Engineer: The target is a response regulator from Pelagibacterium, possibly just one domain of it: MPRQYEDPTRECILVAEDEYLIALGLRQAVLDHGARPIGPFAQVDEALAVLDGRQRVDGAILDINIAGRPVFPVARRLEELGVTFVFATGYDHWTIPRGHAGVERFEKPIDPHAVVSGLLAQLRACAPRGAERERPA

The starting binder is a nanobody, numbered sequentially along its chain: QVQLVESGGGLVQAGGSLRLSCAASGITFSNVFMGWYRQAPGKERELVAGIYIGDGDTYYADSVKGRFTISRDNAKNTVYLQMNSLKPEDTAVYYCAAGRNRYSRKPYWGQGTQVTVSS

Modelled complex:
């Protein structure tokens, strides 16, 4: 198997995107990288319901505008849960709030494989580390 | 008020076995990932084994597959790490952690327990 991983647990990646072709592309890219897509969700409330439920979510890909609503309530919930995410948008017509300025953003034209690869790299790098997140000496 | 308390560390000869325990309090054993991390001197902390309490899926780092087994006792809010065929390279402080998933940026940590494997 060309993408055989040593870790049998596939990452569960939430996708919030309301544009059909972008959503399909992101979903397929998640599958191609050996991970499990959750969604895509075309509505902010659907994504929030999943985050508040029992579904495992390891990371997320968010379009900034979902069906005319800003995605930032979803981003805030992900931060509260400690879940890494990236923004992937076909247009950058929203100002990203300062609280999310450090979140990686992929802009038009969207390359779904670059987005997913970037997120997965961050997930694996974000595993807790001794120097920054451990008990003080 | 989350607390994670590790026990079971110690000194053991290569090829021996140890069982670590992590008793959790202040956490609902449902949608949570419990992991064992280790940190050797001069190295970064790494995840070696973990379990998603909700669905029971497990994770093992390649370096410990086939030698370490993670398990849980939900009635006691406790996870265990059975460590067999220990090698000197397994020498480290072992930490229990609890988070939403194995990539959690802000997990709760235990105080750690030393495991020393001698030749």
């Amino acid at each position: 198997m060309p993408r055989q991983y040593e870790d049998p647990t596939r990452e569960c990646i939430l996708v919030a995107e309301d544009e059909y072709l972008i959503a399909l592309g992101l979903r397929q890219a998640v599958l191609d990288h050996g991970a499990r897509p959750i969604g895509p969700f075309a509505q902010v409330d659907e994504a929030l319901a999943v985050l508040d439920g029992r579904q495992r979510v390891d990371g997320a890909i968010l379009d900034i505008n979902i069906a005319g609503r800003p995605v930032f309530p979803v981003a805030r919930r992900l931060e509260e849960l400690g879940v890494t995410f990236v923004f992937a948008t076909g247009y950058d017509h929203w100002t990203i709030p300062r609280g999310h300025a450090g979140v990686e953003r992929f802009e038009k034209p969207i390359d779904p494989h670059a987005v997913v690869s970037g997120l997965l790299a961050q997930l694996r790098a974000c595993a807790p580390r001794g120097a920054e997140r451990e008990r003080p000496a | 008020q989350v607390q994670l308390v590790e026990s079971g560390g110690g000194l053991v000869q290569a090829g021996g076995s140890l069982r670590l325990s992590c008793a959790a309090s202040g956490i609902t054993f449902s949608n949570v990932f419990m992991g064992w991390y280790r940190q050797a001197p001069g190295k970064e902390r790494e995840l070696v084994a973990g379990i998603y309490i909700g669905d029971g899926d497990t994770y093992y780092a390649d370096s410990v597959k086939g030698r370490f087994t993670i398990s849980r006792d939900n009635a006691k809010n406790t996870v265990y790490l059975q460590m067999n065929s220990l090698k000197p390279e397994d020498t480290a402080v072992y930490y229990c952690a609890a988070g939403r998933n194995r990539y959690s940026r802000k997990p709760y940590w235990g105080q750690g327990t030393q495991v020393t494997v001698s030749s």

Where does it sit?

Analyst: The site includes the target's stretch from Val50 to Asp58, another from Glu79 to Thr84, and the tail around Pro128. Nothing here is measured in a lab: the structures and the effects of mutations are all computed predictions.

Engineer: Binder Gly54 in CDR2 has no steady contact, while Arg102 in CDR3 hydrogen-bonds to target Thr9 and salt-bridges to Glu11. Suppose Gly54 to Leu and Arg102 to Phe were present. Would this be a poorer binder?

Analyst: No, a far better one, by prediction. The pose shifts: Leu54 lies against target Arg54, and Phe102 and framework Leu47 meet target Pro128 and Ala131, with Phe102 also reaching Ala127. Added nonpolar contact probably helps, though neither mutation can be credited alone. This becomes the working design.

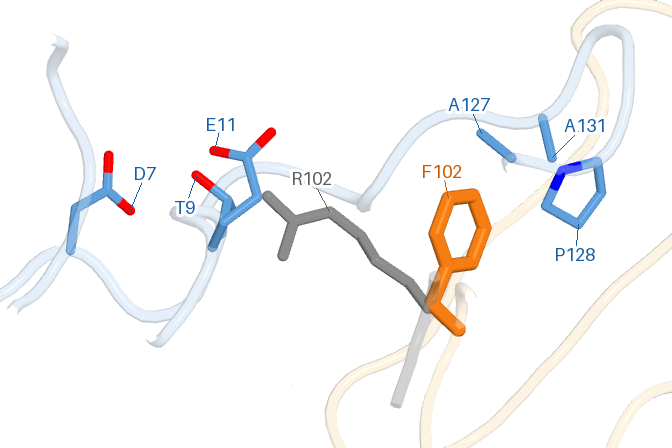
Arg102 to Phe with target Thr9, Glu11, Ala127, Pro128 and Ala131, showing the old side chain in gray, the new in orange and target residues in blue. Here and below, any dashes link polar atoms that lie close in one sampled model; the text follows the consensus of the predictions, so the two can differ.

Engineer: CDR2's Tyr52 rests against target Arg56 and hydrogen-bonds to Asp58. Would Tyr52 to Phe, with Phe102 to Tyr on that Ala127, Pro128 and Ala131 patch, hurt how the binder sticks?

Analyst: Yes, it's predicted to hurt badly. Phe52 keeps Arg56 but loses the hydrogen bond, and Tyr102 trades the alanines for target Arg133. Removing one hydroxyl or adding the other could be responsible.

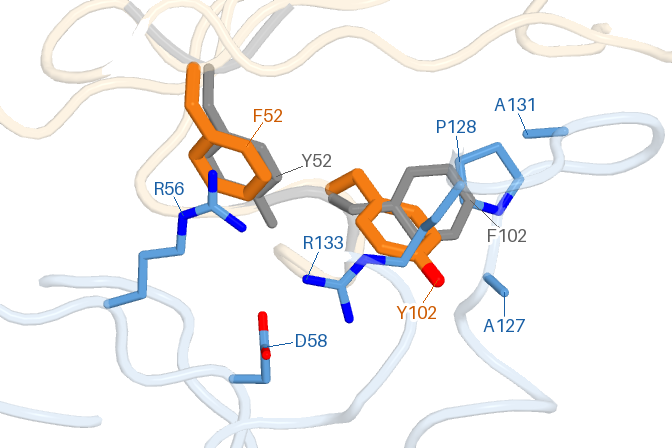
Phe102 to Tyr and Tyr52 to Phe, with target Arg56, Asp58, Pro128 and Arg133.

Engineer: Asn101 in CDR3 hydrogen-bonds to the backbone of target Val57 and touches Asp58. Tell me what Asn101 to Glu does to affinity.

Analyst: It lowers predicted affinity sharply. No reliable binding arrangement emerges, so there are no new contacts to read. Glutamate is longer and cannot donate a hydrogen bond as asparagine does, which may matter here.

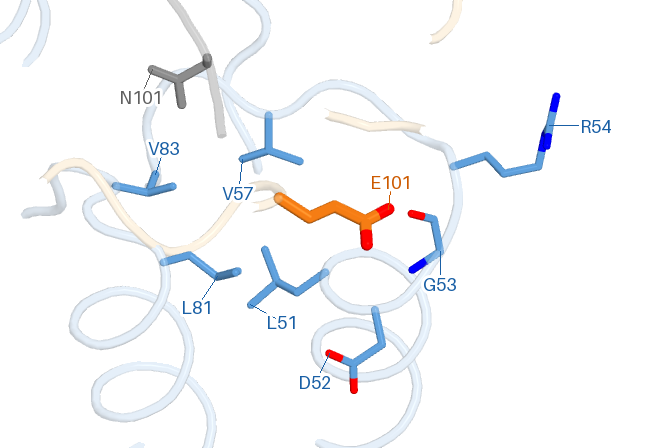
Asn101 to Glu, overlaid on the earlier pose, with target Leu51, Val57 and Val83.

Engineer: Binder Leu54 leans on target Arg54. Does the Leu54 to Ile variant outperform the working design?

Analyst: No, they are predicted to perform alike. Isoleucine touches the same arginine, so either branched hydrocarbon seems adequate. Leu54 stays.

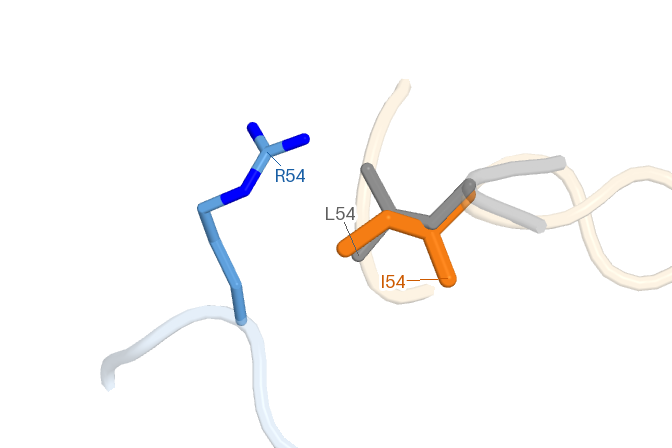
Leu54 to Ile, with target Arg54.

Engineer: Tyr52 contacts target Arg56 and Asp58, and CDR2's Asp55 salt-bridges to Arg56. With Tyr52 to Pro and Asp55 to Glu, does the binder hold more tightly?

Analyst: No, predicted binding is much weaker, and the binder cannot be placed with confidence. Proline removes the ring and constrains the backbone, while glutamate moves the charge outward. Either might disturb the grip on Arg56.

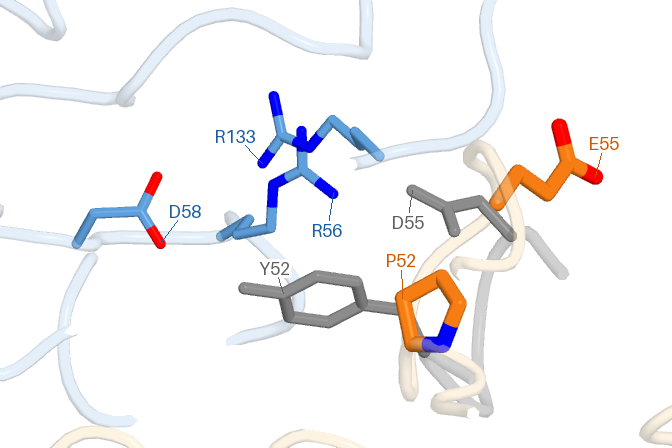
Tyr52 to Pro and Asp55 to Glu, overlaid on the earlier pose, with target Arg56, Asp58 and Arg133.

Engineer: Tyr59, also in CDR2, lies along target Glu132 and Arg133. Suppose Tyr59 to Asp were present, with Tyr52 to Gly at the Arg56 contact. Would this be a poorer binder?

Analyst: Yes, a much poorer one in the prediction, with no trustworthy placement. Losing both aromatic surfaces plausibly costs too much, but their shares are unknown.

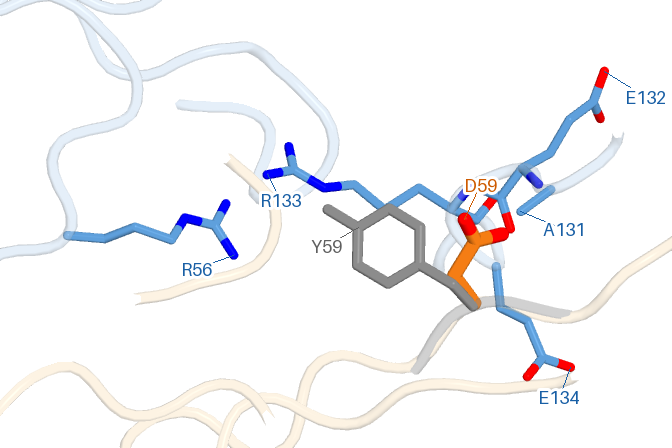
Tyr59 to Asp, overlaid on the earlier pose, with target Glu132, Arg133 and Glu134.

Engineer: Lys106 in CDR3 hydrogen-bonds to target Glu79's backbone and touches Gly82. Would Lys106 to Leu, with Asp55 to Tyr at the Arg56 salt bridge, hurt binding?

Analyst: Yes, it's expected to hurt greatly, and the complex is too uncertain to read. Leucine's side chain cannot hydrogen-bond and tyrosine cannot salt-bridge, so either could explain it.

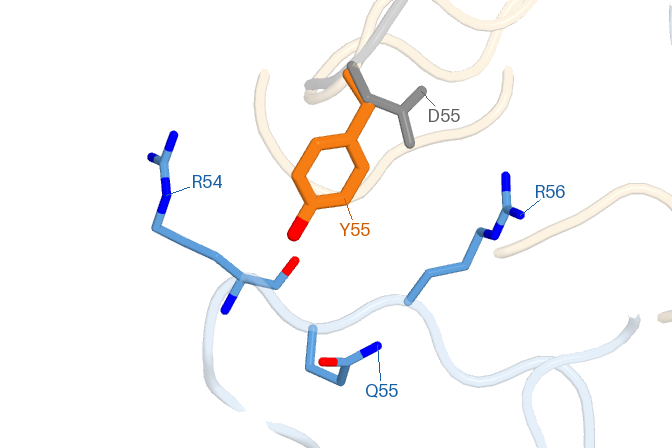
Asp55 to Tyr, overlaid on the earlier pose, with target Arg54, Gln55 and Arg56.

Engineer: Asp55 pairs with target Arg56, and Asn101 bonds to Val57. Tell me what Asp55 to Ser plus Asn101 to Lys does to affinity.

Analyst: Predicted affinity falls steeply, without a dependable pose. Serine's loss of charge clouds the reading, but long side chains of either charge have now fared poorly at 101, hinting that fit matters there.

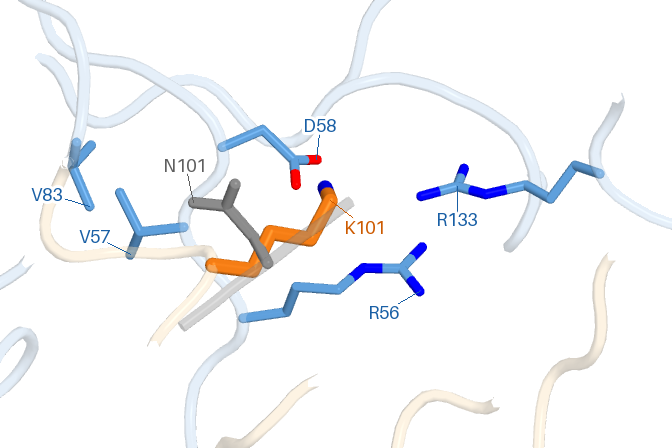
Asn101 to Lys, overlaid on the earlier pose, with target Arg56, Val57 and Asp58.

Engineer: CDR2's Thr58 hydrogen-bonds to target Glu134, including backbone to backbone. CDR3's Arg100 bonds to the backbones of target Leu51 and Gln55 and touches Val83. Does Thr58 to Lys with Arg100 to Tyr outperform the working design?

Analyst: Yes, it is predicted to. Lys58 retains the backbone pairing. Tyr100 keeps the Leu51 bond while nestling against target Val57, Leu81 and Val83, and binder Ser104 gains a bond to Leu81's backbone. A ring with a polar tip seems suited to that nonpolar patch, although its effect isn't isolated. Both mutations join the working design.

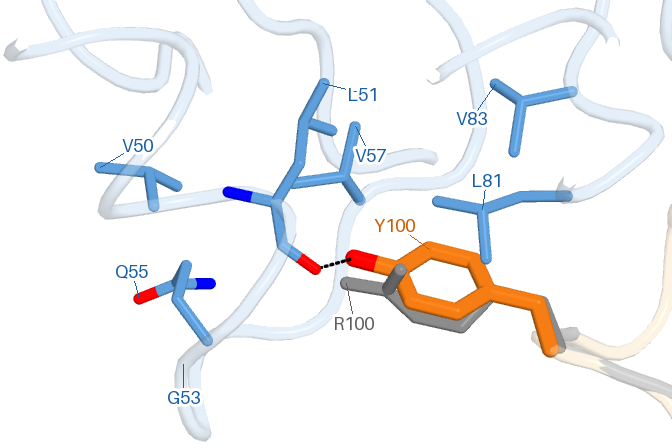
Arg100 to Tyr, with target Leu51, Val57, Leu81 and Val83.

Engineer: Tyr52 now just rests against target Arg56. Does the Tyr52 to Arg variant bind more tightly?

Analyst: No, modelled binding is far weaker. Arg52 bonds to target Arg54's backbone instead. Binder Asp57 loses its salt bridge to Arg56, and Tyr59 loses target Glu132. Replacing a ring with a positive charge beside Arg56 probably unsettles CDR2.

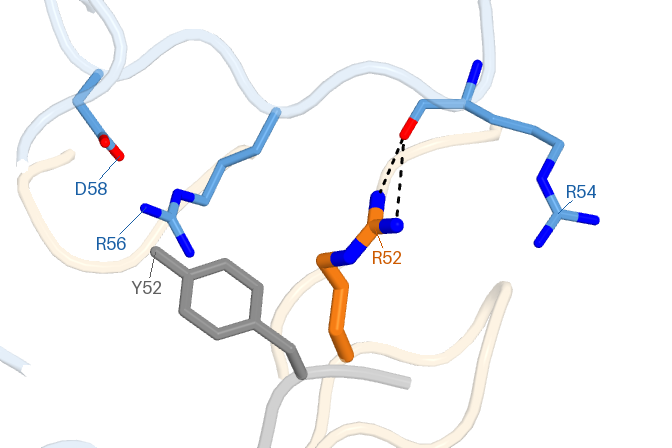
Tyr52 to Arg, with target Arg54, Arg56 and Asp58.

Engineer: Suppose Tyr52 to Asn were present at that Arg56 contact, with Lys58 to Met at the backbone pairing with target Glu134. Would this be a poorer binder?

Analyst: Yes, it is predicted to be poorer. Met58 preserves the pairing, but Asn52 only grazes Arg56, and framework Glu44 loses a salt bridge to target Arg129. The missing tyrosine is a plausible cause, though methionine may contribute.

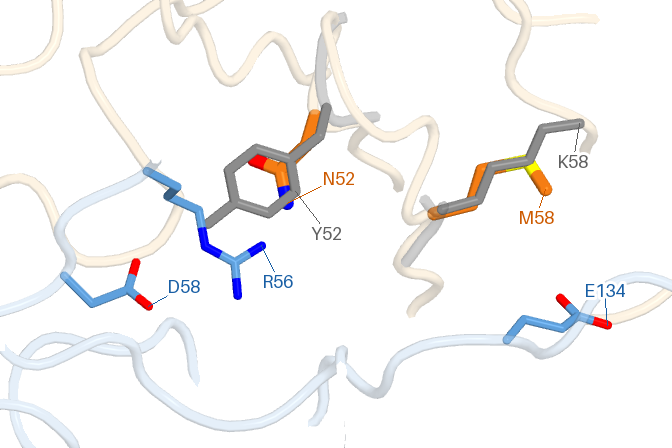
Lys58 to Met and Tyr52 to Asn, with target Arg56, Asp58 and Glu134.

Engineer: CDR3's Arg105 salt-bridges to target Glu79, hydrogen-bonds to Thr84, touches Cys126 and pairs backbones with Gly82. Would Arg105 to Phe hurt?

Analyst: Yes, severely, according to the prediction. Phe105 keeps the backbone pairing and lies against Gly82 and Val83, but the other contacts vanish, as does Ser104's bond to target Leu81. The ring apparently cannot replace arginine's polar reach.

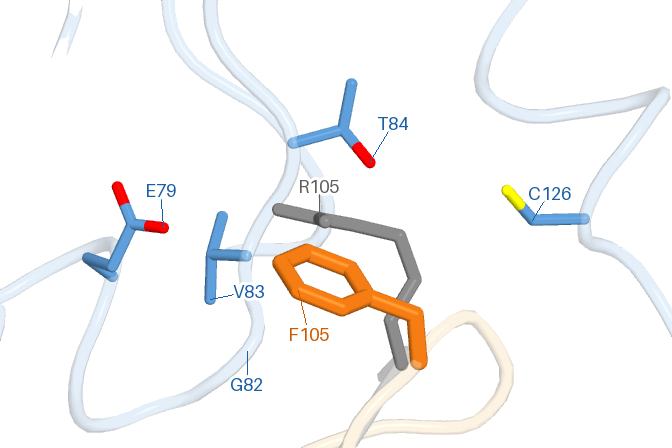
Arg105 to Phe, with target Glu79, Gly82, Val83, Thr84 and Cys126.

Engineer: In the working design, Asp55 only brushes target Arg56. Tell me what Asp55 to Gln does to affinity.

Analyst: It lowers the predicted affinity. Gln55 bonds to target Arg54's backbone, while binder Arg105 loses its salt bridge to Glu79. The contacts don't fully explain this, but a short acid may suit these arginines even without close contact.

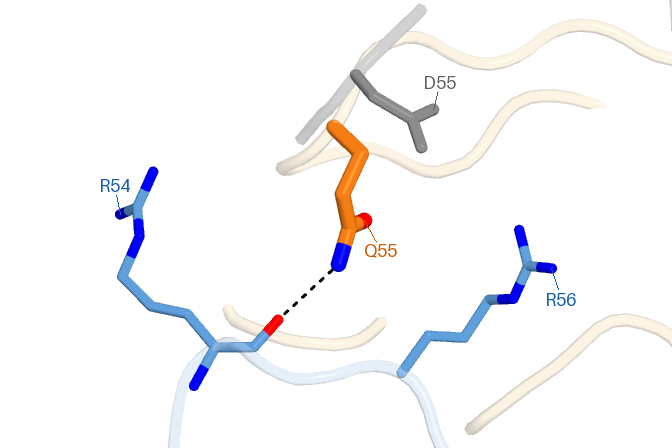
Asp55 to Gln, with target Arg54 and Arg56.

Engineer: Ser30 in CDR1 makes no lasting contact. Does the Ser30 to Pro variant outperform the working design?

Analyst: Yes, it is expected to bind better. Pro30 settles against target Gly53 and Arg54. Framework Asp62 gains a backbone bond to target Gly130, though Glu44 loses its bridge to Arg129. Proline probably adds contact surface and may stiffen the loop. It enters the working design.

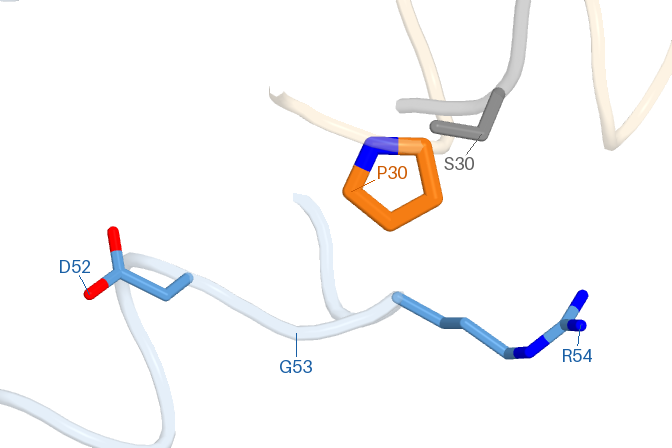
Ser30 to Pro, with target Asp52, Gly53 and Arg54.

Engineer: CDR1's Asn31 skims target Arg54 and Arg56, and Asp55 now salt-bridges to Arg56. With Asn31 to Thr and Asp55 to Val, is binding tighter?

Analyst: No, it is predicted to be weaker. Thr31 meets Arg54, but Val55 finds no steady partner, and Tyr100 loses its bond to target Leu51. Losing the acid fits the glutamine result, although threonine's role is unresolved.

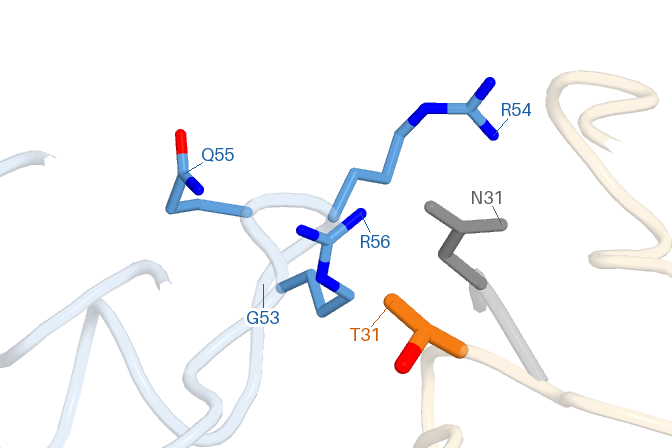
Asn31 to Thr, with target Gly53, Arg54, Gln55 and Arg56.

Engineer: Which candidate is best overall?

Analyst: The one combining Ser30 to Pro, Gly54 to Leu, Thr58 to Lys, Arg100 to Tyr and Arg102 to Phe. It is predicted to bind far better than the start, with a confidently modelled interface: QVQLVESGGGLVQAGGSLRLSCAASGITFPNVFMGWYRQAPGKERELVAGIYILDGDKYYADSVKGRFTISRDNAKNTVYLQMNSLKPEDTAVYYCAAGYNFYSRKPYWGQGTQVTVSS

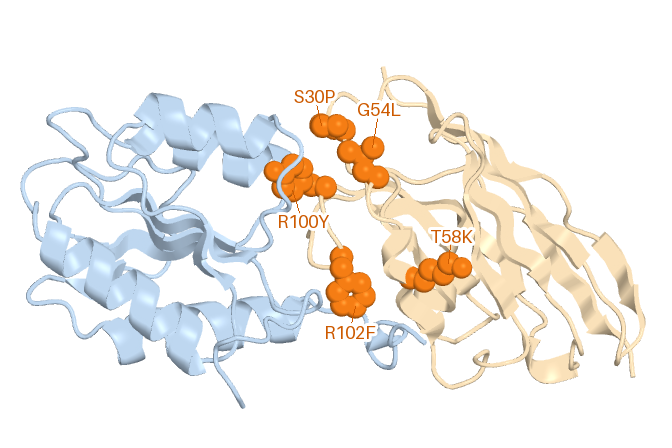
The final complex, with the target in pale blue, the binder in pale orange and the mutated side chains as orange spheres.

Engineer: So what does this target want from a binder?

Analyst: The predictions favor nonpolar contact in particular places: Pro30 and Leu54 or Ile54 against target Arg54, Tyr100 against Val57, Leu81 and Val83, and Phe102 against Ala127, Pro128 and Ala131. The support for Tyr100 and Phe102 comes from paired mutations.

They also favor keeping binder Tyr52 and a short acid at 55 beside target Arg56, a compact Asn101 bonded to Val57's backbone, and Arg105 reaching Thr84. Binder residues 58 to 62 run along the target's tail, largely through backbone bonds.

Avoid a positive charge at 52, neutralizing 55, long charged side chains at 101, and phenylalanine at 105. Added hydrophobic surface appears to pay only where the target offers a matching patch.